# Fitting a nanobody to immunity protein Imm1

The surface that the nanobody covered on Imm1, an immunity protein from Pseudonocardiaceae, consisted of several strands, their neighboring loops and a stretch of helix. It mixed aromatic side chains and methionines with polar and charged groups. All structures and binding outcomes here were predicted by a model, not measured.

Target sequence: MAELGVWYDQDSRDAYDEGDPVIPMRTAAELDALIERVRADTVAHRCPAMIQVGILGNEGYPVLEVGLGQDKGFIHYHAHDAGRTIGDGDPATTVEYVYMGSLSDVPADSEVPIETVRRGLHEFLATGTRPSVVSEEP

Starting binder: QVQLQESGGGLVQPGGSLRLSCAASGSSISGYDVGWYRQAPGKQREPVAISAPSGRKSYAEPVKGRFTISRDNAQNKVYLQMNSLKPEDTAVYYCWLMGFLTRRKSWGQGTQVTVSS

Folding the sequences together gives this model.
């Protein structure tokens, strides 16, 4: 079982700090509580938030970029291989998520139901490897 | 300990373009968030652009569509292409790098961009 690190920043006001540490996550219950906190914090925002998720103790990879919208979200997985969730959105368009006070364009077909995102994160917590909901890059 | 050095700033007329460069030494930028902040006189430092380790790019709303961030991991450099510059873009532009585990930014010294007719 992995211990995850989650980073979440709504407004980028920490630019001059010594750096906020990642939030450690050891259990599915802790992960679910963080997911709901992010979604609640951003319900009135123009765009949903994107967070970063990694494994504590690792340098760099694997890293997940995770969108946490109200009904939908996404997972982009990065290691030596790459992958992403693939849903039913228009692959020719993008949707916006906020990361560190900035707007990130994400392919609309990366979005899946939020429960699929939750399931993928639970799997990553349990295994430390690419979630089954994340398609392999060919 | 990483060191960052910006270059490419200067004086440019409205509507013009500049390309900022940031050379990193002491550590590879691979696997790190890298980006740009700017600070205008009397204002707080504000985000401009981010290049994630994946290559995903993010932009502050005032610059989206006009600025393009890029990175060259092999040459250990980060770039900011600034097009359609406006007087409001006048600021010192800072390059930064941040590791996932520490969430602490390393900053460059900054390069001045002045947009004036």
């Amino acid at each position: 079982m992995a211990e995850l690190g989650v980073w979440y920043d709504q407004d980028s006001r920490d630019a001059y700090d010594e750096g906020d540490p990642v939030i450690p996550m050891r259990t599915a219950a802790e992960l679910d509580a963080l997911i709901e906190r992010v979604r609640a914090d951003t319900v009135a925002h123009r765009c949903p938030a994107m967070i970063q998720v990694g494994i504590l103790g690792n340098e760099g990879y694997p890293v997940l970029e995770v969108g946490l919208g109200q009904d939908k979200g996404f997972i982009h997985y990065h290691a030596h291989d790459a992958g992403r969730t693939i849903g039913d959105g228009d692959p020719a368009t993008t949707v916006e998520y906020v990361y560190m006070g900035s707007l990130s364009d994400v392919p609309a077909d990366s979005e899946v139901p939020i429960e699929t995102v939750r399931r993928g994160l639970h799997e990553f917590l349990a295994t430390g490897t690419r979630p089954s909901v994340v398609s392999e890059e060919p | 300990q990483v060191q960052l050095q910006e270059s490419g700033g200067g004086l440019v007329q409205p509507g013009g373009s500049l390309r900022l460069s940031c050379a990193a030494s002491g550590s590879s930028i691979s696997g790190y968030d890298v980006g740009w902040y700017r600070q205008a006189p009397g204002k707080q430092r504000e985000p401009v652009a981010i290049s994630a380790p994946s290559g995903r790019k993010s932009y502050a709303e005032p610059v989206k569509g006009r600025f393009t961030i890029s990175r060259d991991n092999a040459q250990n450099k980060v770039y900011l292409q600034m097009n359609s510059l406006k007087p409001e873009d006048t600021a010192v532009y800072y390059c930064w790098l941040m590791g996932f585990l520490t969430r602490r930014k390393s900053w460059g010294q900054g390069t001045q961009v002045t947009v004036s007719s």

Residues are numbered sequentially along each chain, not by an antibody scheme. A script made each design by placing replacements in the best design so far, called the parent.

## CDR2 and CDR3 across the target surface

By the model's reckoning, the p.Ser58Phe/p.Thr102His/p.Lys105Val design was a much weaker binder than the parent. Binder Ser58 had rested against target Ser102 and Ser104, binder Lys105 had formed a salt bridge with target Asp14, and binder Thr102 had no lasting partner. The design could not be placed reliably, so crowding by the new ring and loss of the charge pair were only possible causes.

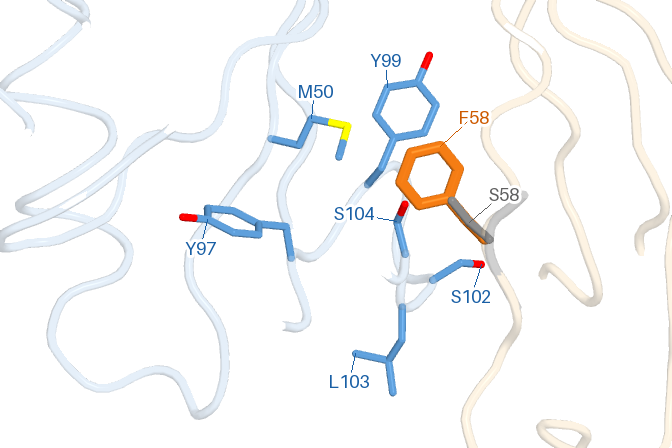
The p.Ser58Phe replacement, laid onto the parent's pose near target Tyr99, Ser102 and Ser104, with the old side chain gray, the new one orange and target residues blue. The close-ups each come from a single predicted structure, whose polar contacts are dashed; the text counts only contacts that most of the models share.

Carrying p.Arg56Gly, the binder was severely impaired in predicted binding relative to the parent. Binder Arg56 had lain against target Met50, paired its charge with Glu65 and hydrogen-bonded to Ser104. Glycine has no side chain to do any of this, which probably explained why no dependable pose remained.

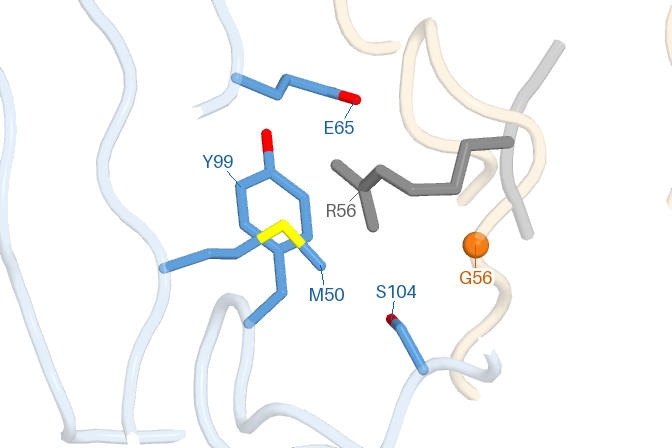
The p.Arg56Gly replacement beside target Met50, Glu65 and Ser104.

With p.Ser58Thr/p.Leu101Met/p.Arg103Leu on the binder, computed binding was down against the parent. Besides altering the contact with the target serines, this changed binder Leu101, which had touched target Leu56, and binder Arg103, which had covered target Trp7 and Val22. The new pose was uncertain, and no single replacement could be blamed.

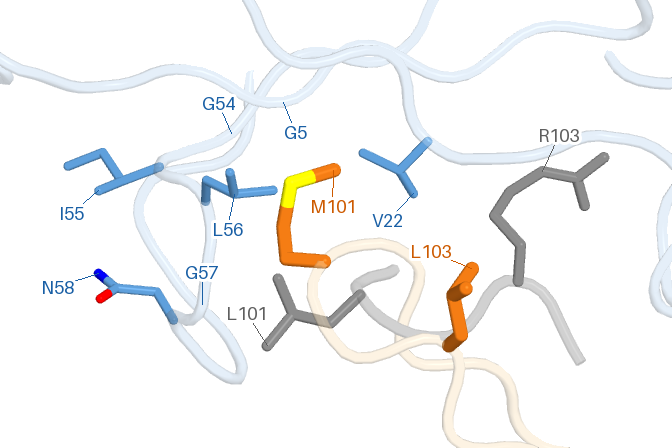
The p.Leu101Met/p.Arg103Leu replacements near target Gly5, Val22 and Leu56.

The model's guess was that p.Tyr59Asn/p.Lys105Met weakened binding. Methionine could not keep the salt bridge from binder Lys105 to target Asp14. Binder Tyr59 had made a backbone-to-backbone hydrogen bond with target Leu103, which asparagine could in principle retain, but the complex was too poorly defined to tell.

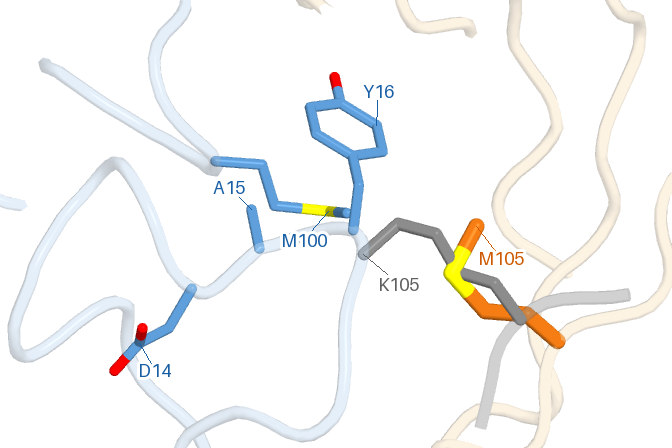
The p.Lys105Met replacement near target Asp14, Ala15 and Tyr16.

As the model judged it, the p.Ser58Ala design was a much stronger binder than the parent, and it became the new parent. Binder Ala58 kept the contacts with target Ser102 and Ser104 and added Tyr99. Binder Ala52 and Arg56 also met that ring, and the arginine gained a hydrogen bond to target His76. Burying an unpaired hydroxyl is costly, so removing it plausibly let CDR2 settle more closely.

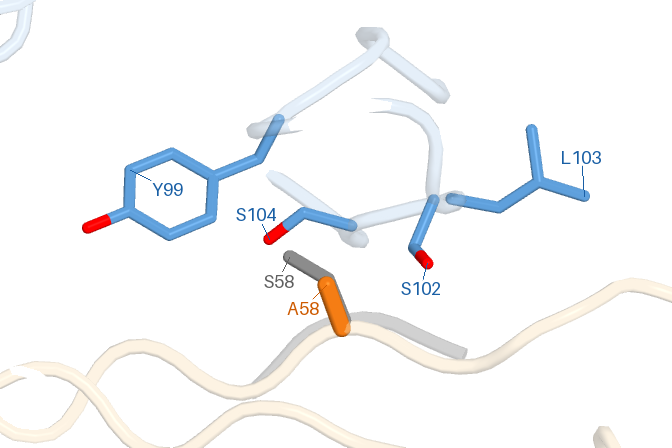
The p.Ser58Ala replacement among target Tyr99, Ser102 and Ser104.

Carrying p.Tyr59Ser/p.Lys105Gln, the binder was greatly impaired in modelled binding relative to this parent. Binder Lys105, which by now lay against target Tyr16, gave way to a glutamine hydrogen-bonded to target Glu18. Binder Ser59 lost the backbone bond to target Leu103, and the pose shifted, breaking the contacts of binder Asp33 and Ile50 with target Tyr99. New contacts elsewhere apparently did not compensate.

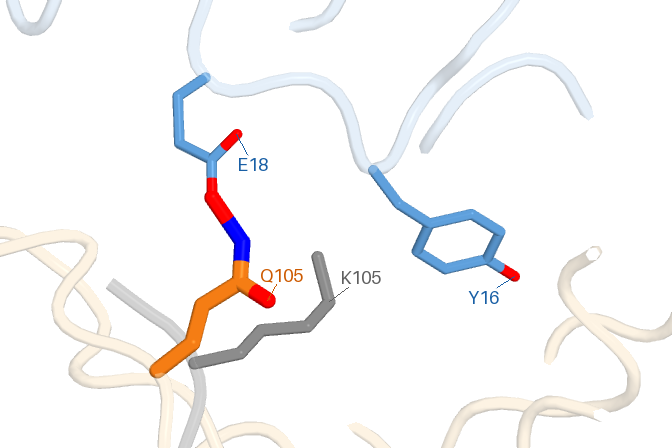
The p.Lys105Gln replacement near target Tyr16 and Glu18, with the parent laid onto the new pose.

With p.Tyr32Asp/p.Arg56Phe, predicted binding fell far below the parent's, and no convincing pose emerged. Binder Tyr32 had no stable contact, whereas binder Arg56 had engaged target Met50, Glu65, His76, Tyr99 and Ser104. Phenylalanine offers bulk without charge or hydrogen bonding, a likely handicap here, although the aspartate may have contributed.

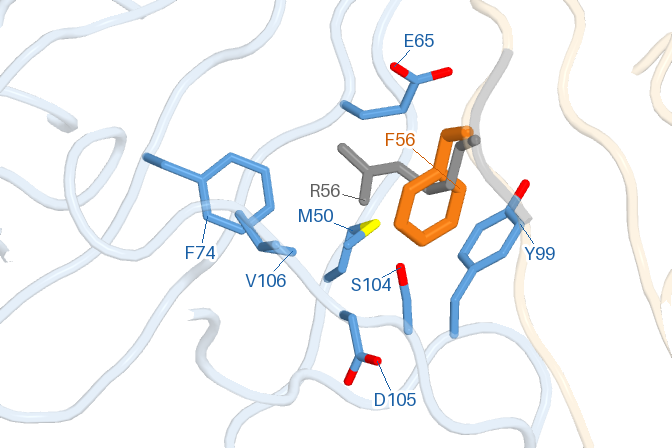
The p.Arg56Phe replacement near target Met50, Glu65, Tyr99 and Ser104.

The prediction was that p.Ala58Ser/p.Lys105Ser greatly weakened binding. It restored the hydroxyl beside target Tyr99 and shortened the binder side chain that had reached target Tyr16. The complex was unresolved, but the result agreed with the earlier preference for alanine.

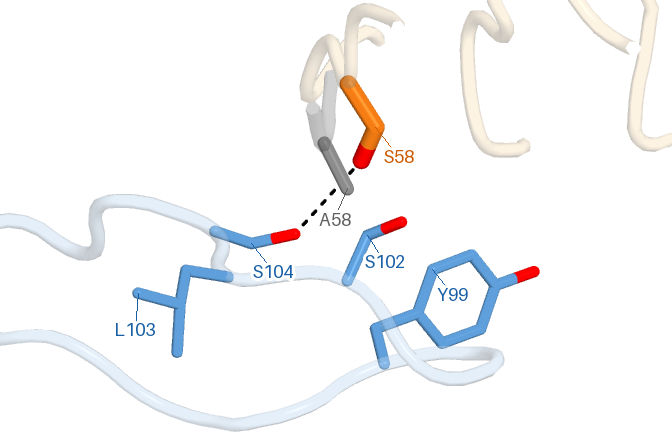
The p.Ala58Ser replacement beside target Tyr99, Ser102 and Ser104.

## Around target Gln52, Tyr99 and Met100

By the model's reckoning, the p.Met98Arg design was about as good a binder as the parent, which was retained. Binder Arg98 kept the contact with target Met100, reached Trp7 and hydrogen-bonded to Gln52. Meanwhile, binder Arg103 left target Trp7 and Val22 for the backbone of Gly19, so gains and losses may have cancelled.

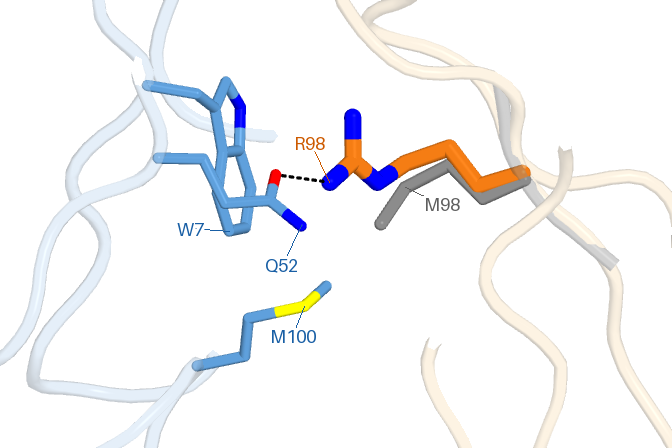
The p.Met98Arg replacement among target Trp7, Gln52 and Met100.

Bearing p.Gly31Asp/p.Ala58Arg/p.Gly99Lys, the binder was heavily impaired in computed binding relative to the parent. Neither binder glycine had held a steady contact, while binder Ala58 had fitted against target Tyr99, Ser102 and Ser104. Arginine may have overfilled that space, or the loops may have needed glycine's flexibility. There was no trustworthy pose to settle the matter.

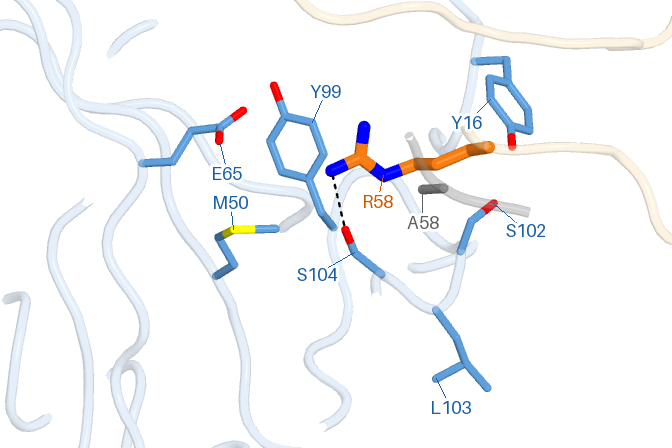
The p.Ala58Arg replacement near target Met50, Tyr99, Ser102 and Ser104.

With p.Tyr59Ser/p.Phe100Leu on the binder, expected binding was sharply down against the parent, and its placement was unclear. Binder Phe100 had spread over target Gly5, Gln52, Val53 and Gly54, a patch that leucine might cover less well. However, the same serine had already accompanied loss of the backbone bond to target Leu103, so leucine was not necessarily responsible.

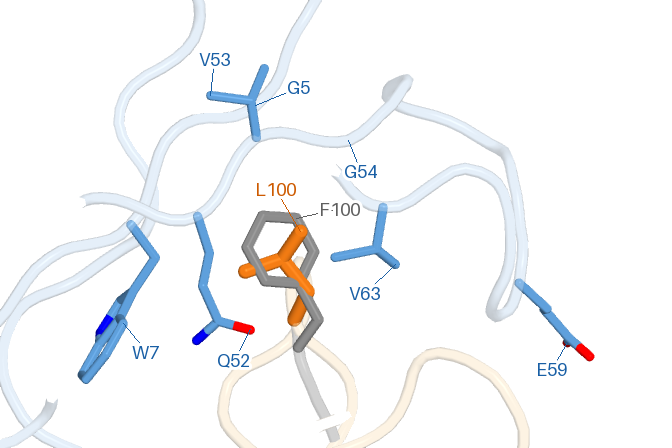
The p.Phe100Leu replacement near target Gly5, Gln52, Val53 and Gly54.

The model's guess was that p.Ala58Tyr/p.Tyr59Leu weakened binding greatly. Binder Leu59 preserved the backbone bond, and Tyr58 added contacts with target Met50 and Leu103. Yet binder Ala52 and Arg56 both lost target Tyr99, and the arginine also lost target Met50. The large ring seemed to gain its contacts at its neighbors' expense.

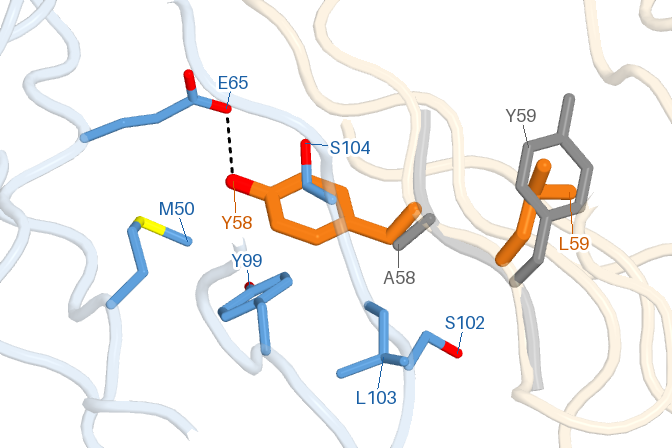
The p.Ala58Tyr/p.Tyr59Leu replacements near target Met50, Tyr99 and Leu103.

In the model's estimate, the p.Asp33Ile design was a far weaker binder than the parent. Binder Asp33, in CDR1, had hydrogen-bonded to target Tyr99 and touched Met100, and isoleucine did neither. A carboxylate is a good acceptor for a tyrosine hydroxyl, and this lone replacement suggested that the polar partner mattered.

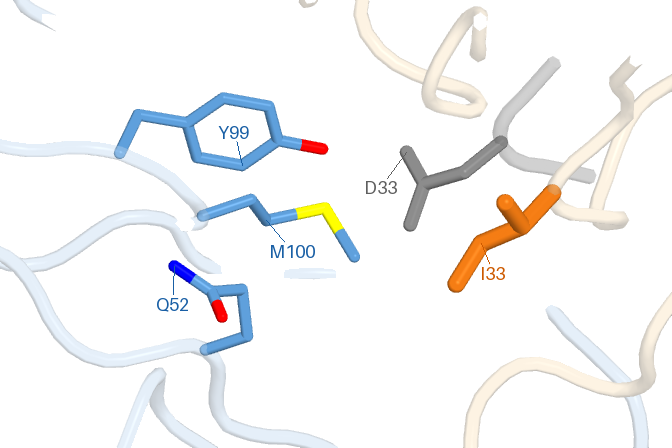
The p.Asp33Ile replacement beside target Gln52, Tyr99 and Met100.

## CDR3 beside target Trp7 and the helix

Carrying p.Phe100Ile/p.Thr102Asp/p.Lys105Arg, the binder was improved in predicted binding and became the parent. Binder Ile100 met target Trp7 instead of the patch around Gly54, while binder Asp102, like the threonine, had no regular partner. Binder Arg105 exchanged the contact with target Tyr16 for hydrogen bonds to the backbone of Ala15 and Asp17, the latter through its own backbone. These bonds may have outweighed the separation of binder Trp96 from target Met100, but none of the replacements was tested alone.

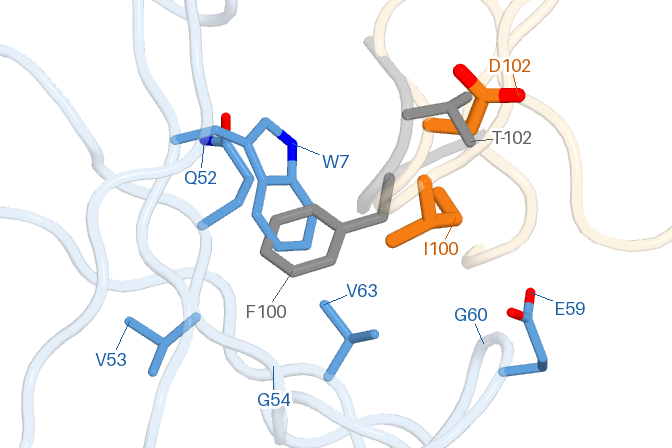
The p.Phe100Ile/p.Thr102Asp replacements near target Trp7, Gln52 and Gly54.

With p.Ile100Asp, modelled binding dropped far below that of the new parent. Binder Ile100 had offered a hydrocarbon surface to target Trp7. Aspartate put a charge there, probably costly to strip of water, and the model found no reliable arrangement.

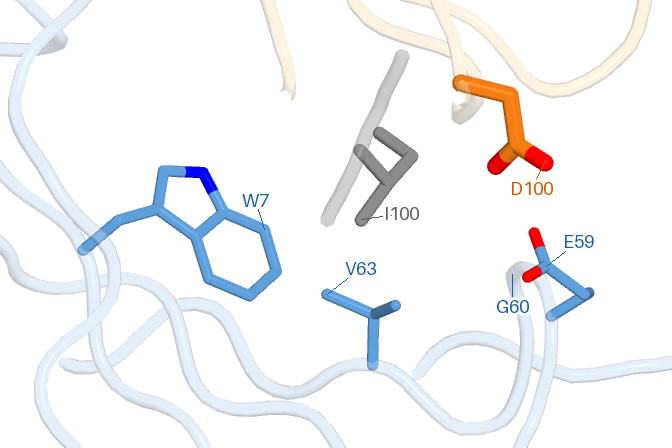
The p.Ile100Asp replacement, laid onto the parent's pose near target Trp7, Glu59 and Val63.

The prediction was that p.Arg103Val severely weakened binding. Binder Arg103 had stretched along target Trp7, Gly19 and Val22, sharing a backbone-to-backbone hydrogen bond with the glycine. Short, branched valine presumably could not span this surface, although its own contacts could not be established.

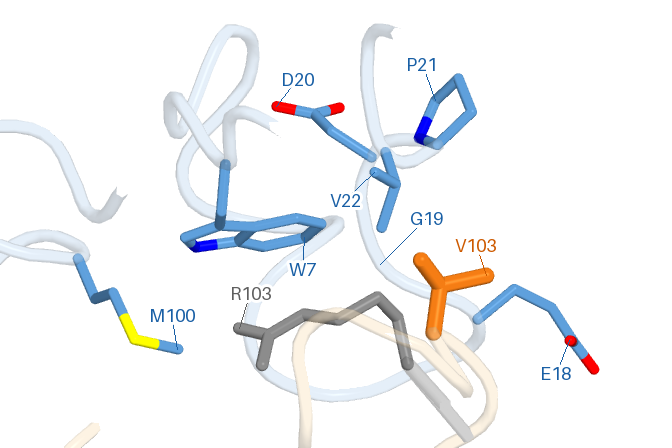
The p.Arg103Val replacement near target Trp7, Gly19 and Val22.

## The strands bearing target Met50 and Glu65

By the model's reckoning, the p.Ala52Met/p.Met98Arg design was a stronger binder than the parent, and it was carried forward. Where binder Ala52 had touched only target Tyr99, methionine also reached target Met50 and Gln52. Binder Met98 had merely grazed target Gly19 and Met100, whereas arginine lay against target Trp7 and hydrogen-bonded to Tyr99. Binder Asp33 gained a bond to target Gln52, though binder Arg56 and Ala58 lost target Tyr99. The neutral result for p.Met98Arg alone pointed to the new methionine, but it came from a different parent, so the credit remained uncertain.

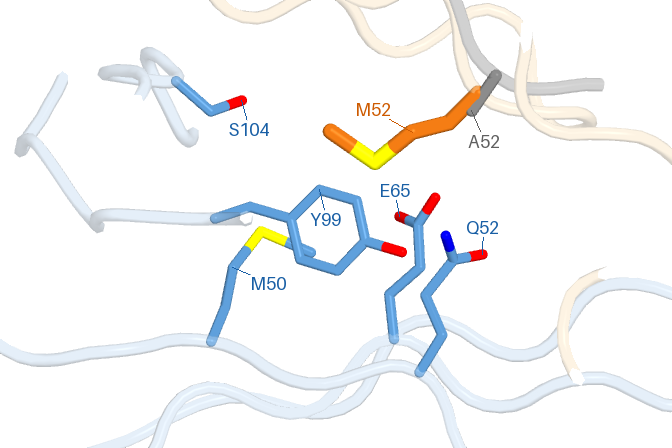
The p.Ala52Met replacement among target Met50, Gln52 and Tyr99.

Carrying p.Arg56Lys/p.Arg98Leu/p.Arg103Asn, the binder was greatly impaired in computed binding relative to the parent. Binder Lys56 kept the salt bridge to target Glu65 and the bond to His76 but lost Ser104. Binder Leu98 touched target Trp7 and Met100 without bonding to Tyr99. Binder Asn103 gave up target Gly19 and Pro21 and only brushed Val22, while binder Leu101 lost target Val22 and Leu56. A loosened CDR3 was a plausible cause, though lysine could not be cleared.

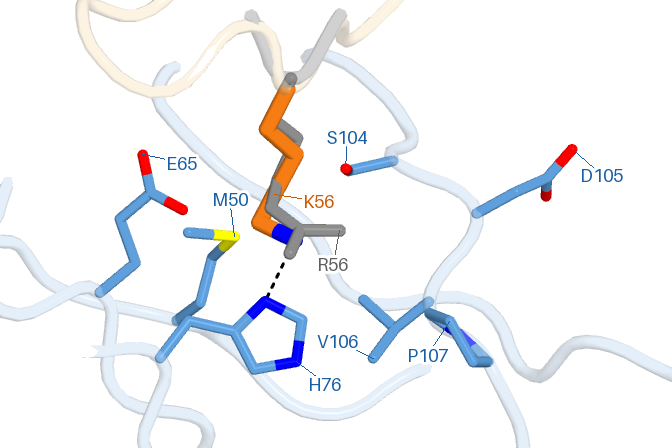
The p.Arg56Lys replacement beside target Met50, Glu65 and His76.

## The interface as a whole

The best design carried p.Ala52Met/p.Ser58Ala/p.Met98Arg/p.Phe100Ile/p.Thr102Asp/p.Lys105Arg. It was predicted to bind far better than the starting nanobody, with a confidently modelled interface.

Final binder: QVQLQESGGGLVQPGGSLRLSCAASGSSISGYDVGWYRQAPGKQREPVAISMPSGRKAYAEPVKGRFTISRDNAQNKVYLQMNSLKPEDTAVYYCWLRGILDRRRSWGQGTQVTVSS

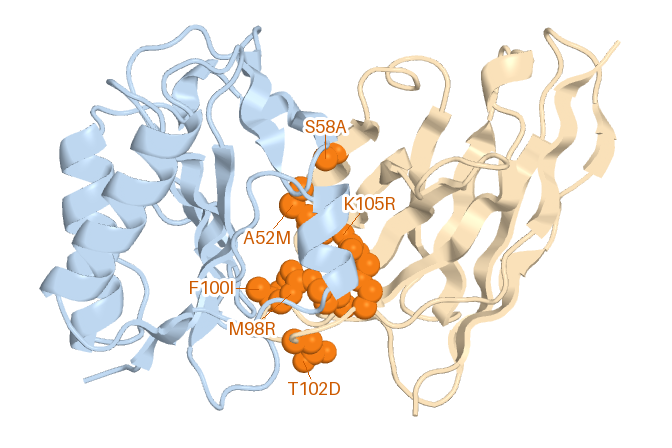
The final complex, with the target pale blue, the binder pale orange and side chains that differ from the start as orange spheres.

The predictions favored a close fit around target Tyr99 and the strand containing Ser102 to Ser104. On the binder, that meant a small, nonpolar alanine at 58, a hydrogen-bonding aspartate at 33, and an arginine at 56 paired with target Glu65. Binder Tyr59, with its backbone bonded to target Leu103, was best kept, although it was never replaced alone.

In CDR3, the predictions favored a hydrophobic side chain at binder position 100 and a long arginine at 103, lying along the target's Gly19 loop. Binder Met52, packed against target Met50, Gln52 and Tyr99, was favored only as part of a combination, as were binder Arg98 and Arg105.

The changes to avoid in the binder, by these predictions, were bulk or a hydroxyl at 58, a nonpolar substitute at 33, a negative charge at 100, and loss of the arginine at 56 or 103.